User: Which surface does this antibody Fv cover on its target, a type II toxin-antitoxin RelE/ParE family toxin from Dietzia?

Target: MDVEYATKKLERTCNSSRLLKKEFGAPAGKAVEKRIVQLRTADCMDDLKYVTGKWHEMSGDLKGEWAAHLTPNWRIVVVPVGNDAVQVVRIEDYH

Starting Fv: VH: QVQLVQSGAEVKKPGSSVKVSCKASGGTDIFASIIWVRQAPGQGLEWMGRIIVAFDISNYAQKFQGRVTITADKSTTTAYMELSSLRSEDTAVYYCARRNYSFSSKSTIDWGQGTLVTVSS VL: DIQMTQSPSTLSASVGDRVTITCRASQSIENSLAWYQQKPGKAPKLLIYKASRLESGVPSRFSGSGSGTEFTLTISSLQPDDFATYYCQQYFDPVRTFGQGTKLEIK

Modelled complex:
């Protein structure tokens, strides 16, 4: 799928291994790289059911957003854009 | 730079099967989307199917459903397309293609050199 | 499967001409359309994706437009290198489909 970013800062950070490591640390930064490759490789959101990272649609007020694990404390959140694109919305600590 | 190297030309009889290989040089950790496309002499491109090896997913065009099987071997970085119950209209050049993905840049598309399959009695 | 229909099947034009090729989908594919160029004996080359976005290294004389079911490829000033066959492809569905092609010939 095509990968878009909600902000210019997020786009710049996610396109740089150095900035990913600086912002999120080495484990989470490397996990972000892997999740973005998974998103680019998939043809649709349903393809992500078959990959590592526990991709799932969120519930409640966050319905329509999808998340995957990076580390025990960190997740990446995306939204579908049409049938063949996805926007990275945020990378967050959720504890 | 990744190259896709396909198996050599084949001559087949009607009713038989053909299995074309597509080997990625350079060995990669990235599980690419491999597609298969064919082109009969003087005709247009036909999309046959895809495989995403890391996801264990394959899909085929309706025209080929039941006759085509697309597989891959991760250890050899080789994809295969098998077409059964061959007919004269299956005479074509068969291409494999792969998008190379990285997290930080737009992907490129790499094409195999093509494999001529001729079906004649 | 989503059917893709191109017109015209063959187009004759001279260097410097503006040419337009049309592609229609049997159902809405939003903007999930690619345009490919193919020369004899060669693999196809991606020109345009997302209906209107140029692939890296593609000359700006190529442009794409459309959404939903109708799409166009335009070459604003035809060059000798542009004589080839052009294909649209939908990628809205994981089962992709090509149009039947448009051969662009020198007049």
């Amino acid at each position: 799928m095509d990968v878009e970013y909600a902000t210019k800062k997020l786009e710049r950070t996610c396109n740089s291994s150095r900035l990913l490591k600086k912002e999120f640390g080495a484990p989470a930064g490397k996990a972000v790289e892997k999740r973005i490759v998974q998103l680019r490789t998939a043809d649709c959101m349903d393809d992500l059911k078959y990959v590592t990272g526990k991709w799932h649609e969120m519930s409640g007020d966050l319905k329509g957003e999808w998340a995957a694990h990076l580390t025990p404390n960190w997740r990446i959140v995306v939204v579908p854009v049409g049938n063949d694109a996805v926007q990275v919305v945020r990378i967050e600590d959720y504890h | 730079q990744v190259q896709l190297v396909q198996s050599g030309a084949e001559v087949k009889k009607p009713g038989s099967s053909v299995k074309v290989s597509c080997k990625a040089s350079g060995g990669t950790d990235i599980f690419a989307s491999i597609i298969w496309v064919r082109q009969a002499p003087g005709q247009g491109l036909e999309w046959m199917g895809r495989i995403i090896v890391a996801f264990d997913i394959s899909n085929y065009a309706q025209k080929f459903q039941g006759r085509v099987t697309i597989t891959a071997d991760k250890s050899t970085t080789t994809a295969y397309m098998e077409l059964s119950s061959l007919r004269s209209e299956d005479t074509a050049v068969y291409y494999c293609a792969r998008r190379n993905y990285s997290f930080s840049s737009k992907s490129t598309i790499d094409w195999g050199q093509g494999t001529l399959v001729t079906v004649s009695s | 499967d989503i059917q893709m229909t191109q017109s015209p099947s063959t187009l004759s034009a001279s260097v410097g001409d503006r040419v337009t090729i049309t592609c229609r989908a049997s159902q809405s594919i939003e903007n999930s359309l690619a345009w490919y160029q193919q020369k004899p004996g060669k693999a196809p080359k991606l020109l345009i994706y997302k209906a209107s976005r140029l692939e890296s290294g593609v000359p700006s004389r190529f442009s794409g437009s459309g959404s939903g079911t109708e799409f166009t490829l335009t070459i604003s000033s035809l060059q000798p290198d542009d004589f080839a066959t052009y294909y649209c492809q939908q990628y809205f569905d994981p089962v992709r489909t090509f149009g039947q092609g448009t051969k662009l010939e020198i007049k």

Expert: VH covers a largely helical face running from target Asn15 past Arg40 and Thr41 to Asp43, Asp47 and Tyr50. VL also reaches Asp43, along with target Asp2 and the loop bearing Asn83 and Asp84. Numbering is sequential along each chain, not an antibody scheme. All structures and binding effects here are computed, not measured.

User: Which is predicted to bind more tightly, the starting template or the variant with VH Phe55Leu + VH Phe103Arg + VL Arg53Asn?

Expert: VH Phe55 rests on target Gln38, Thr41, Ala42, Asp47 and Val51. VH Phe103 lies among target Cys14 to Ser17, Leu20, Glu33 and Ile36, while VL Arg53 grazes Glu4. The template is predicted to bind more tightly. The variant cannot be placed reliably, so its contacts are unknown. Losing two well-packed rings is a plausible cause, but no single swap can be blamed.

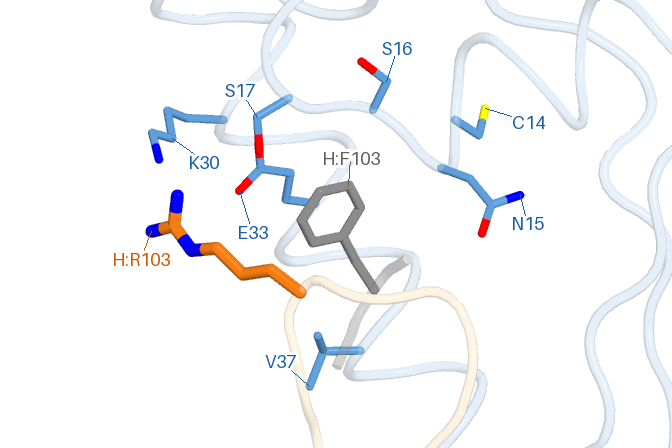
VH Phe103Arg is overlaid on the earlier pose, old side chain gray and new orange, with target residues including Asn15, Ser17 and Glu33 in blue. Only one of the repeated predictions is pictured each time, with dashes for its possible hydrogen bonds; the discussion ignores those that don't recur across predictions.

User: True or false: VH Ser33Asp + VH Phe103Tyr would boost computed affinity.

Expert: VH Ser33 only brushes target Asp43, and Phe103 occupies the site just described. False; predicted affinity stays level. Asp33 finds no lasting partner, while Tyr103 keeps much of the packing and hydrogen-bonds to the target Ser17 backbone. Contacts elsewhere come and go. The site seems to accept either ring.

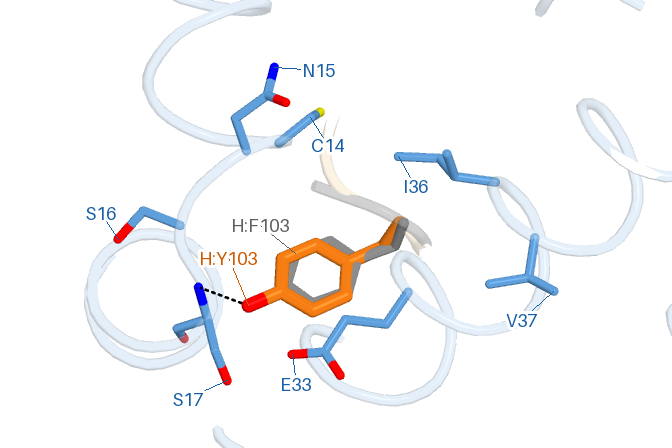
VH Phe103Tyr is shown with target Cys14 to Ser17, Glu33, Ile36 and Val37.

User: Suppose VL Phe92Thr goes in. What happens to binding?

Expert: Phe92, in CDR-L3, leans on target Asn83 and makes a backbone hydrogen bond to it. Modelled binding stays put. Threonine loses the packing but still hydrogen-bonds to Asn83, so the ring appears dispensable.

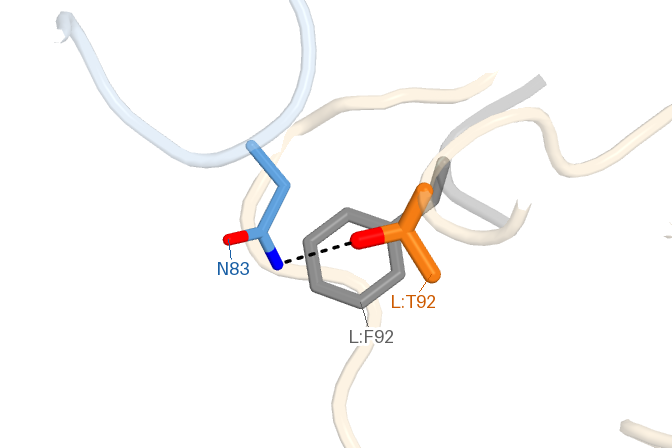
VL Phe92Thr is shown beside target Asn83.

User: Is the Fv predicted to attach better after VH Ser104Gly?

Expert: Ser104, in CDR-H3, sits against target Asn15. No, it is expected to attach about as before. Glycine hardly reaches Asn15, and VH Ser102 and Phe103 lose their backbone bonds to target Arg40. The contacts don't explain why this costs so little.

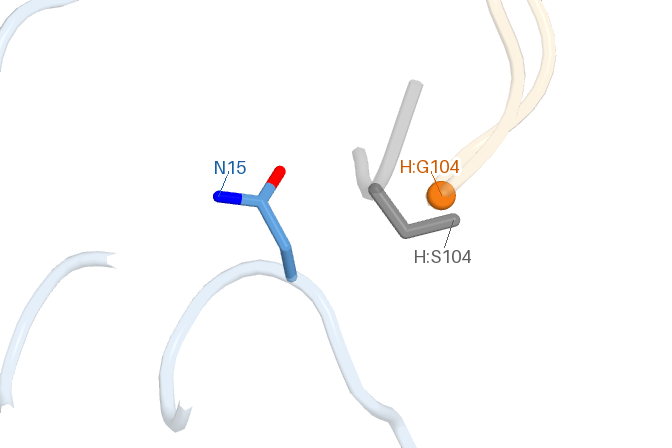
VH Ser104Gly is shown beside target Asn15.

User: How does VH Tyr101Val alter recognition?

Expert: Tyr101, also in CDR-H3, presses on target Arg40 and Thr41. Predicted recognition improves greatly, and this variant becomes the template. Valine keeps only the Arg40 contact, while VL Pro94 now meets target Asp43 and Cys44. The smaller, branched side chain may let both chains settle more snugly.

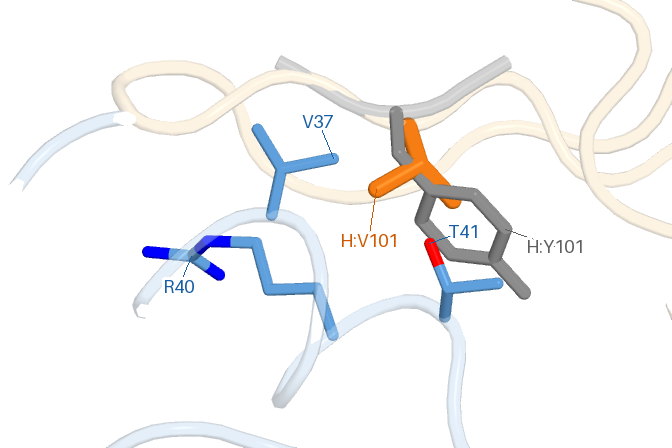
VH Tyr101Val is shown with target Val37, Arg40 and Thr41.

User: My colleague thinks VL Ser32Glu is predicted to bind more poorly than this template. Is that so?

Expert: Ser32, in CDR-L1, hydrogen-bonds to target Asp84. Yes, binding is predicted to weaken, so serine stays. Glutamate contacts target Asn83 and Asp84 and bonds to their backbone, but it puts a negative charge beside Asp84, which also loses a salt bridge to VL Lys50. Repulsion probably outweighs the added contacts.

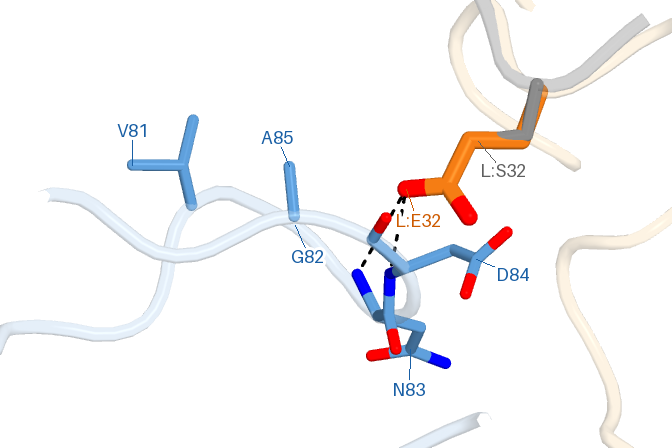
VL Ser32Glu is shown with target Val81 through Ala85.

User: Compare VH Ser102Arg with the template: which is expected to hold the target more tightly?

Expert: Ser102 bonds to target Arg40 through its backbone. Neither; they look equivalent in the prediction. Arginine keeps that bond and adds nothing, as one might expect where the main chain does the work.

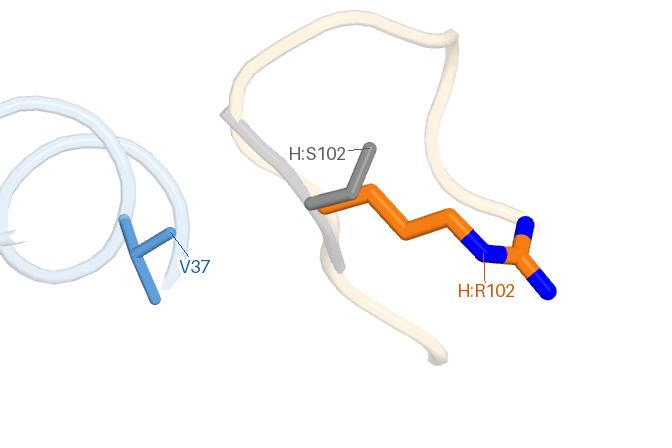
VH Ser102Arg is shown near target Val37.

User: True or false: VH Phe31Asn + VL Tyr91Thr + VL Phe92Tyr would raise predicted affinity.

Expert: VH Phe31 has no stable target contact, while VL Tyr91 lies against target Asp84 and Phe92 against Asn83. True, computed affinity goes up, and all three swaps enter the template. Asn31 skims target Thr41, Thr91 hydrogen-bonds to Asp84, and Tyr92 keeps the contacts phenylalanine had. VL Arg53 also gains salt bridges to target Asp2 and Glu4. A short hydroxyl side chain may suit Asp84 better than a ring, though this step isolates no swap.

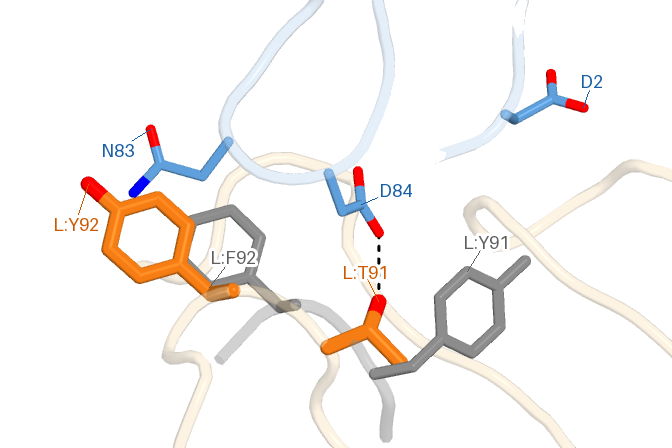
VL Tyr91Thr + VL Phe92Tyr are shown with target Asp2, Asn83 and Asp84.

User: What happens to binding with VH Ser104Asn + VL Lys50Arg?

Expert: VH Ser104 touches target Asn15, and VL Lys50, in CDR-L2, now only grazes Val81, Asp84 and Ala85. Predicted binding increases, so both swaps carry forward. Asn104 still touches Asn15, while Arg50 lies against target Asp2 and Ala85 and forms salt bridges with Asp2 and Glu4. VH Ser105 gains a backbone bond to target Arg40. Arginine's broad charged group plausibly spans the two acids better than lysine, although Asn104 may contribute.

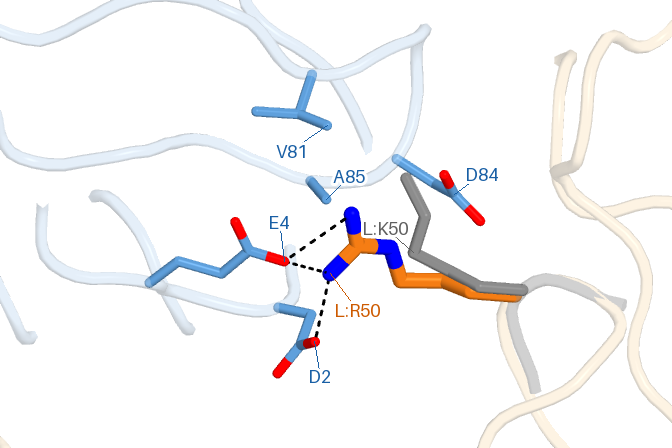
VL Lys50Arg is shown with target Asp2, Glu4, Val81, Asp84 and Ala85.

User: Is the Fv expected to attach better after VH Ala54Gly?

Expert: Ala54, in CDR-H2, makes no persistent contact with the target. No, modelled attachment is about as before. Glycine makes none either, which likely explains the indifference.

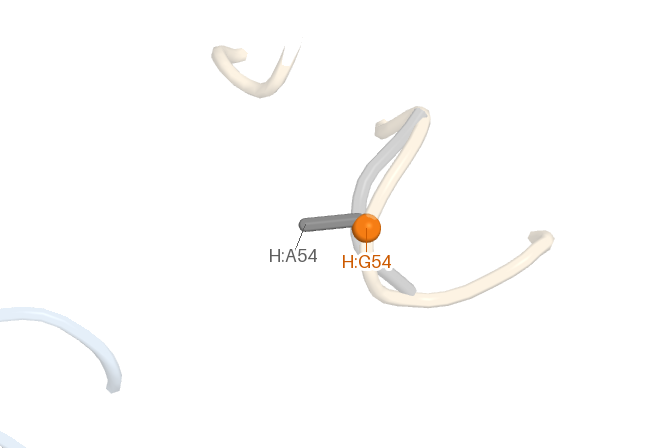
VH Ala54Gly is shown with no target residue close enough to draw.

User: How does VL Pro94Val change the way the target is recognised?

Expert: In this template Pro94 rests on target Cys44. Predicted recognition is unchanged. Valine touches both Cys44 and Asp43, suggesting that either compact nonpolar residue serves here.

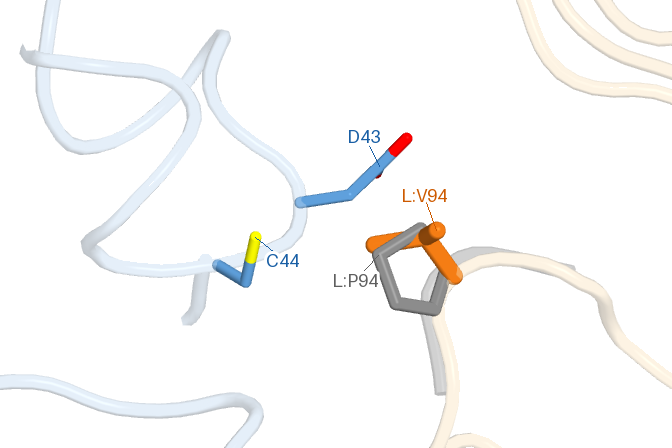
VL Pro94Val is shown with target Asp43 and Cys44.

User: My colleague expects VH Ser33Val + VH Ser102Thr + VH Thr108Ser to weaken modelled binding. Do you agree?

Expert: Ser33 lightly touches target Thr41 and Asp43, Ser102 has its backbone bond to Arg40, and Thr108 has no regular partner. No, computed binding is comparable. Val33 settles against Thr41, Thr102 keeps the bond, and Ser108 stays unengaged. VH Asn31 picks up target Val37 and VL Pro94 picks up Asp43, but this extra packing brings no evident benefit.

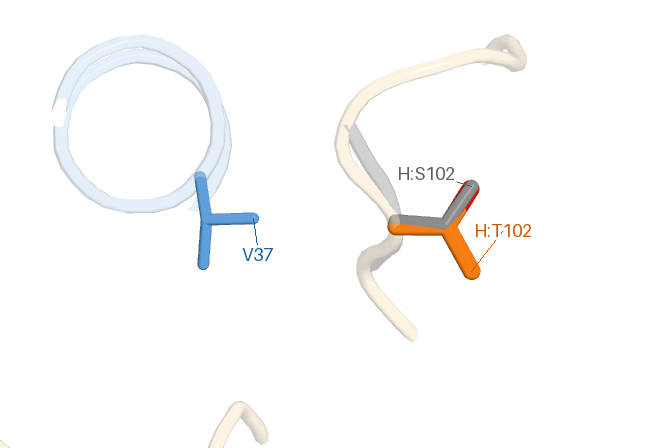
VH Ser102Thr is shown near target Val37.

User: Which is expected to bind more tightly, VH Ile57Leu + VH Ser102Thr or the template?

Expert: Ile57, in CDR-H2, lies against target Asp47 and Tyr50, and Ser102 bonds to Arg40. Neither is predicted to have the edge. Leucine and threonine reproduce those contacts, probably because both swaps are conservative.

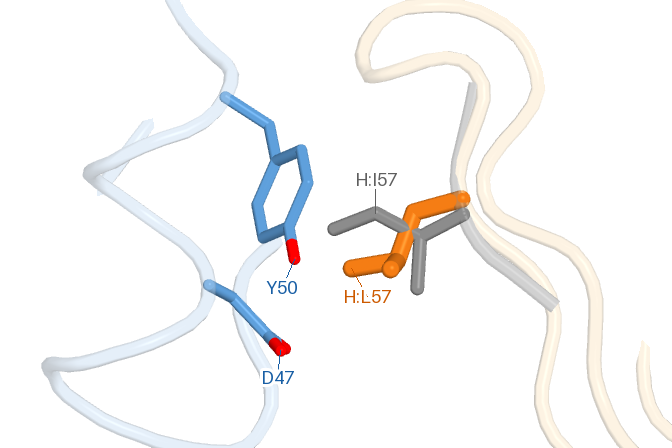
VH Ile57Leu is shown with target Asp47 and Tyr50.

User: True or false: VH Ile57Leu alone would boost predicted affinity.

Expert: The template still has isoleucine against target Asp47 and Tyr50. False; expected affinity stays level. Leucine covers the same pair, though VH Ser105 loses its backbone bond to target Arg40. This suggests the previous step was not hiding two opposing effects.

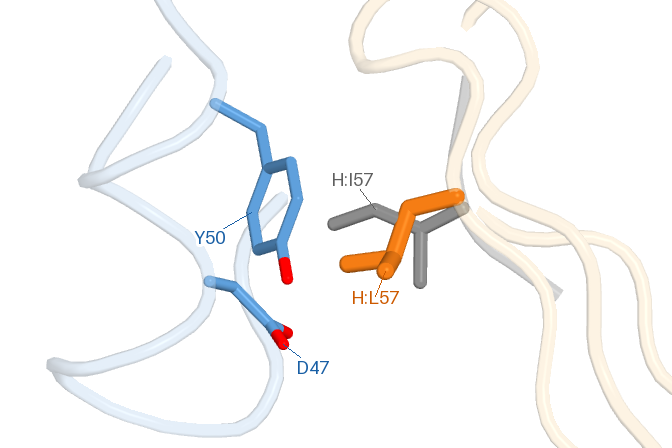
VH Ile57Leu is shown beside target Asp47 and Tyr50.

User: If VH Asn104Leu + VL Arg50Lys go in, what happens to binding?

Expert: VH Asn104 touches target Asn15, and VL Arg50 pairs with Asp2 and Glu4. Predicted binding decreases, so the template stands. Leu104 keeps the Asn15 contact, but Lys50 loses both salt bridges and only skims target Asp2, Asp84 and Ala85. That again points to arginine, although VH position 104 changes in both comparisons, so the credit remains an inference.

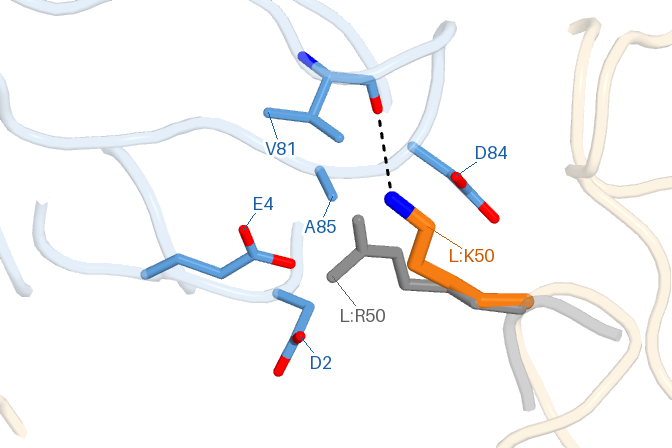
VL Arg50Lys is shown with target Asp2, Glu4, Val81, Asp84 and Ala85.

User: Which design comes out best overall?

Expert: It carries VH Phe31Asn + Tyr101Val + Ser104Asn and VL Lys50Arg + Tyr91Thr + Phe92Tyr. It is predicted to bind far better than the start, and its interface is modelled with confidence.

Final Fv: VH: QVQLVQSGAEVKKPGSSVKVSCKASGGTDINASIIWVRQAPGQGLEWMGRIIVAFDISNYAQKFQGRVTITADKSTTTAYMELSSLRSEDTAVYYCARRNVSFNSKSTIDWGQGTLVTVSS VL: DIQMTQSPSTLSASVGDRVTITCRASQSIENSLAWYQQKPGKAPKLLIYRASRLESGVPSRFSGSGSGTEFTLTISSLQPDDFATYYCQQTYDPVRTFGQGTKLEIK

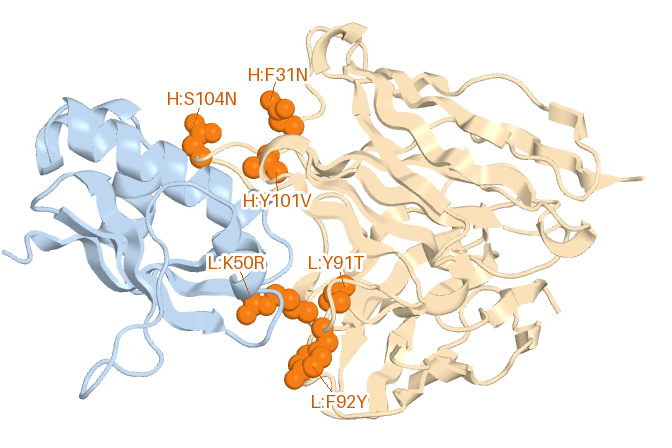
The whole final complex is shown with the target pale blue, the Fv pale orange and the side chains that differ from the start as orange spheres.

User: What does this target want from a binder?

Expert: On the helical face, the predictions favor nonpolar packing from VH Ile52, Phe55, isoleucine or leucine at 57, and an aromatic ring at 103. The clearest single gain comes from compact valine in place of tyrosine at VH 101, beside target Val37 and Arg40. VH 102 and 105 hold Arg40 through their backbones, and 102 tolerates serine, threonine or arginine.

For the target's acids, they favor arginines and small hydrogen-bond donors. VH Arg50, VH Arg99 and VL Arg96 surround target Asp43, while VL Arg50 and Arg53 pair with Asp2 and Glu4. VL Ser32 and Thr91 hydrogen-bond to target Asp84, and VL 92 engages Asn83 with or without a ring.

The predictions argue against an acid at VL 32 beside target Asp84. More tentatively, since those swaps come in groups, they also argue against lysine in place of arginine at VL 50 and against removing the rings at VH 55 and 103 together.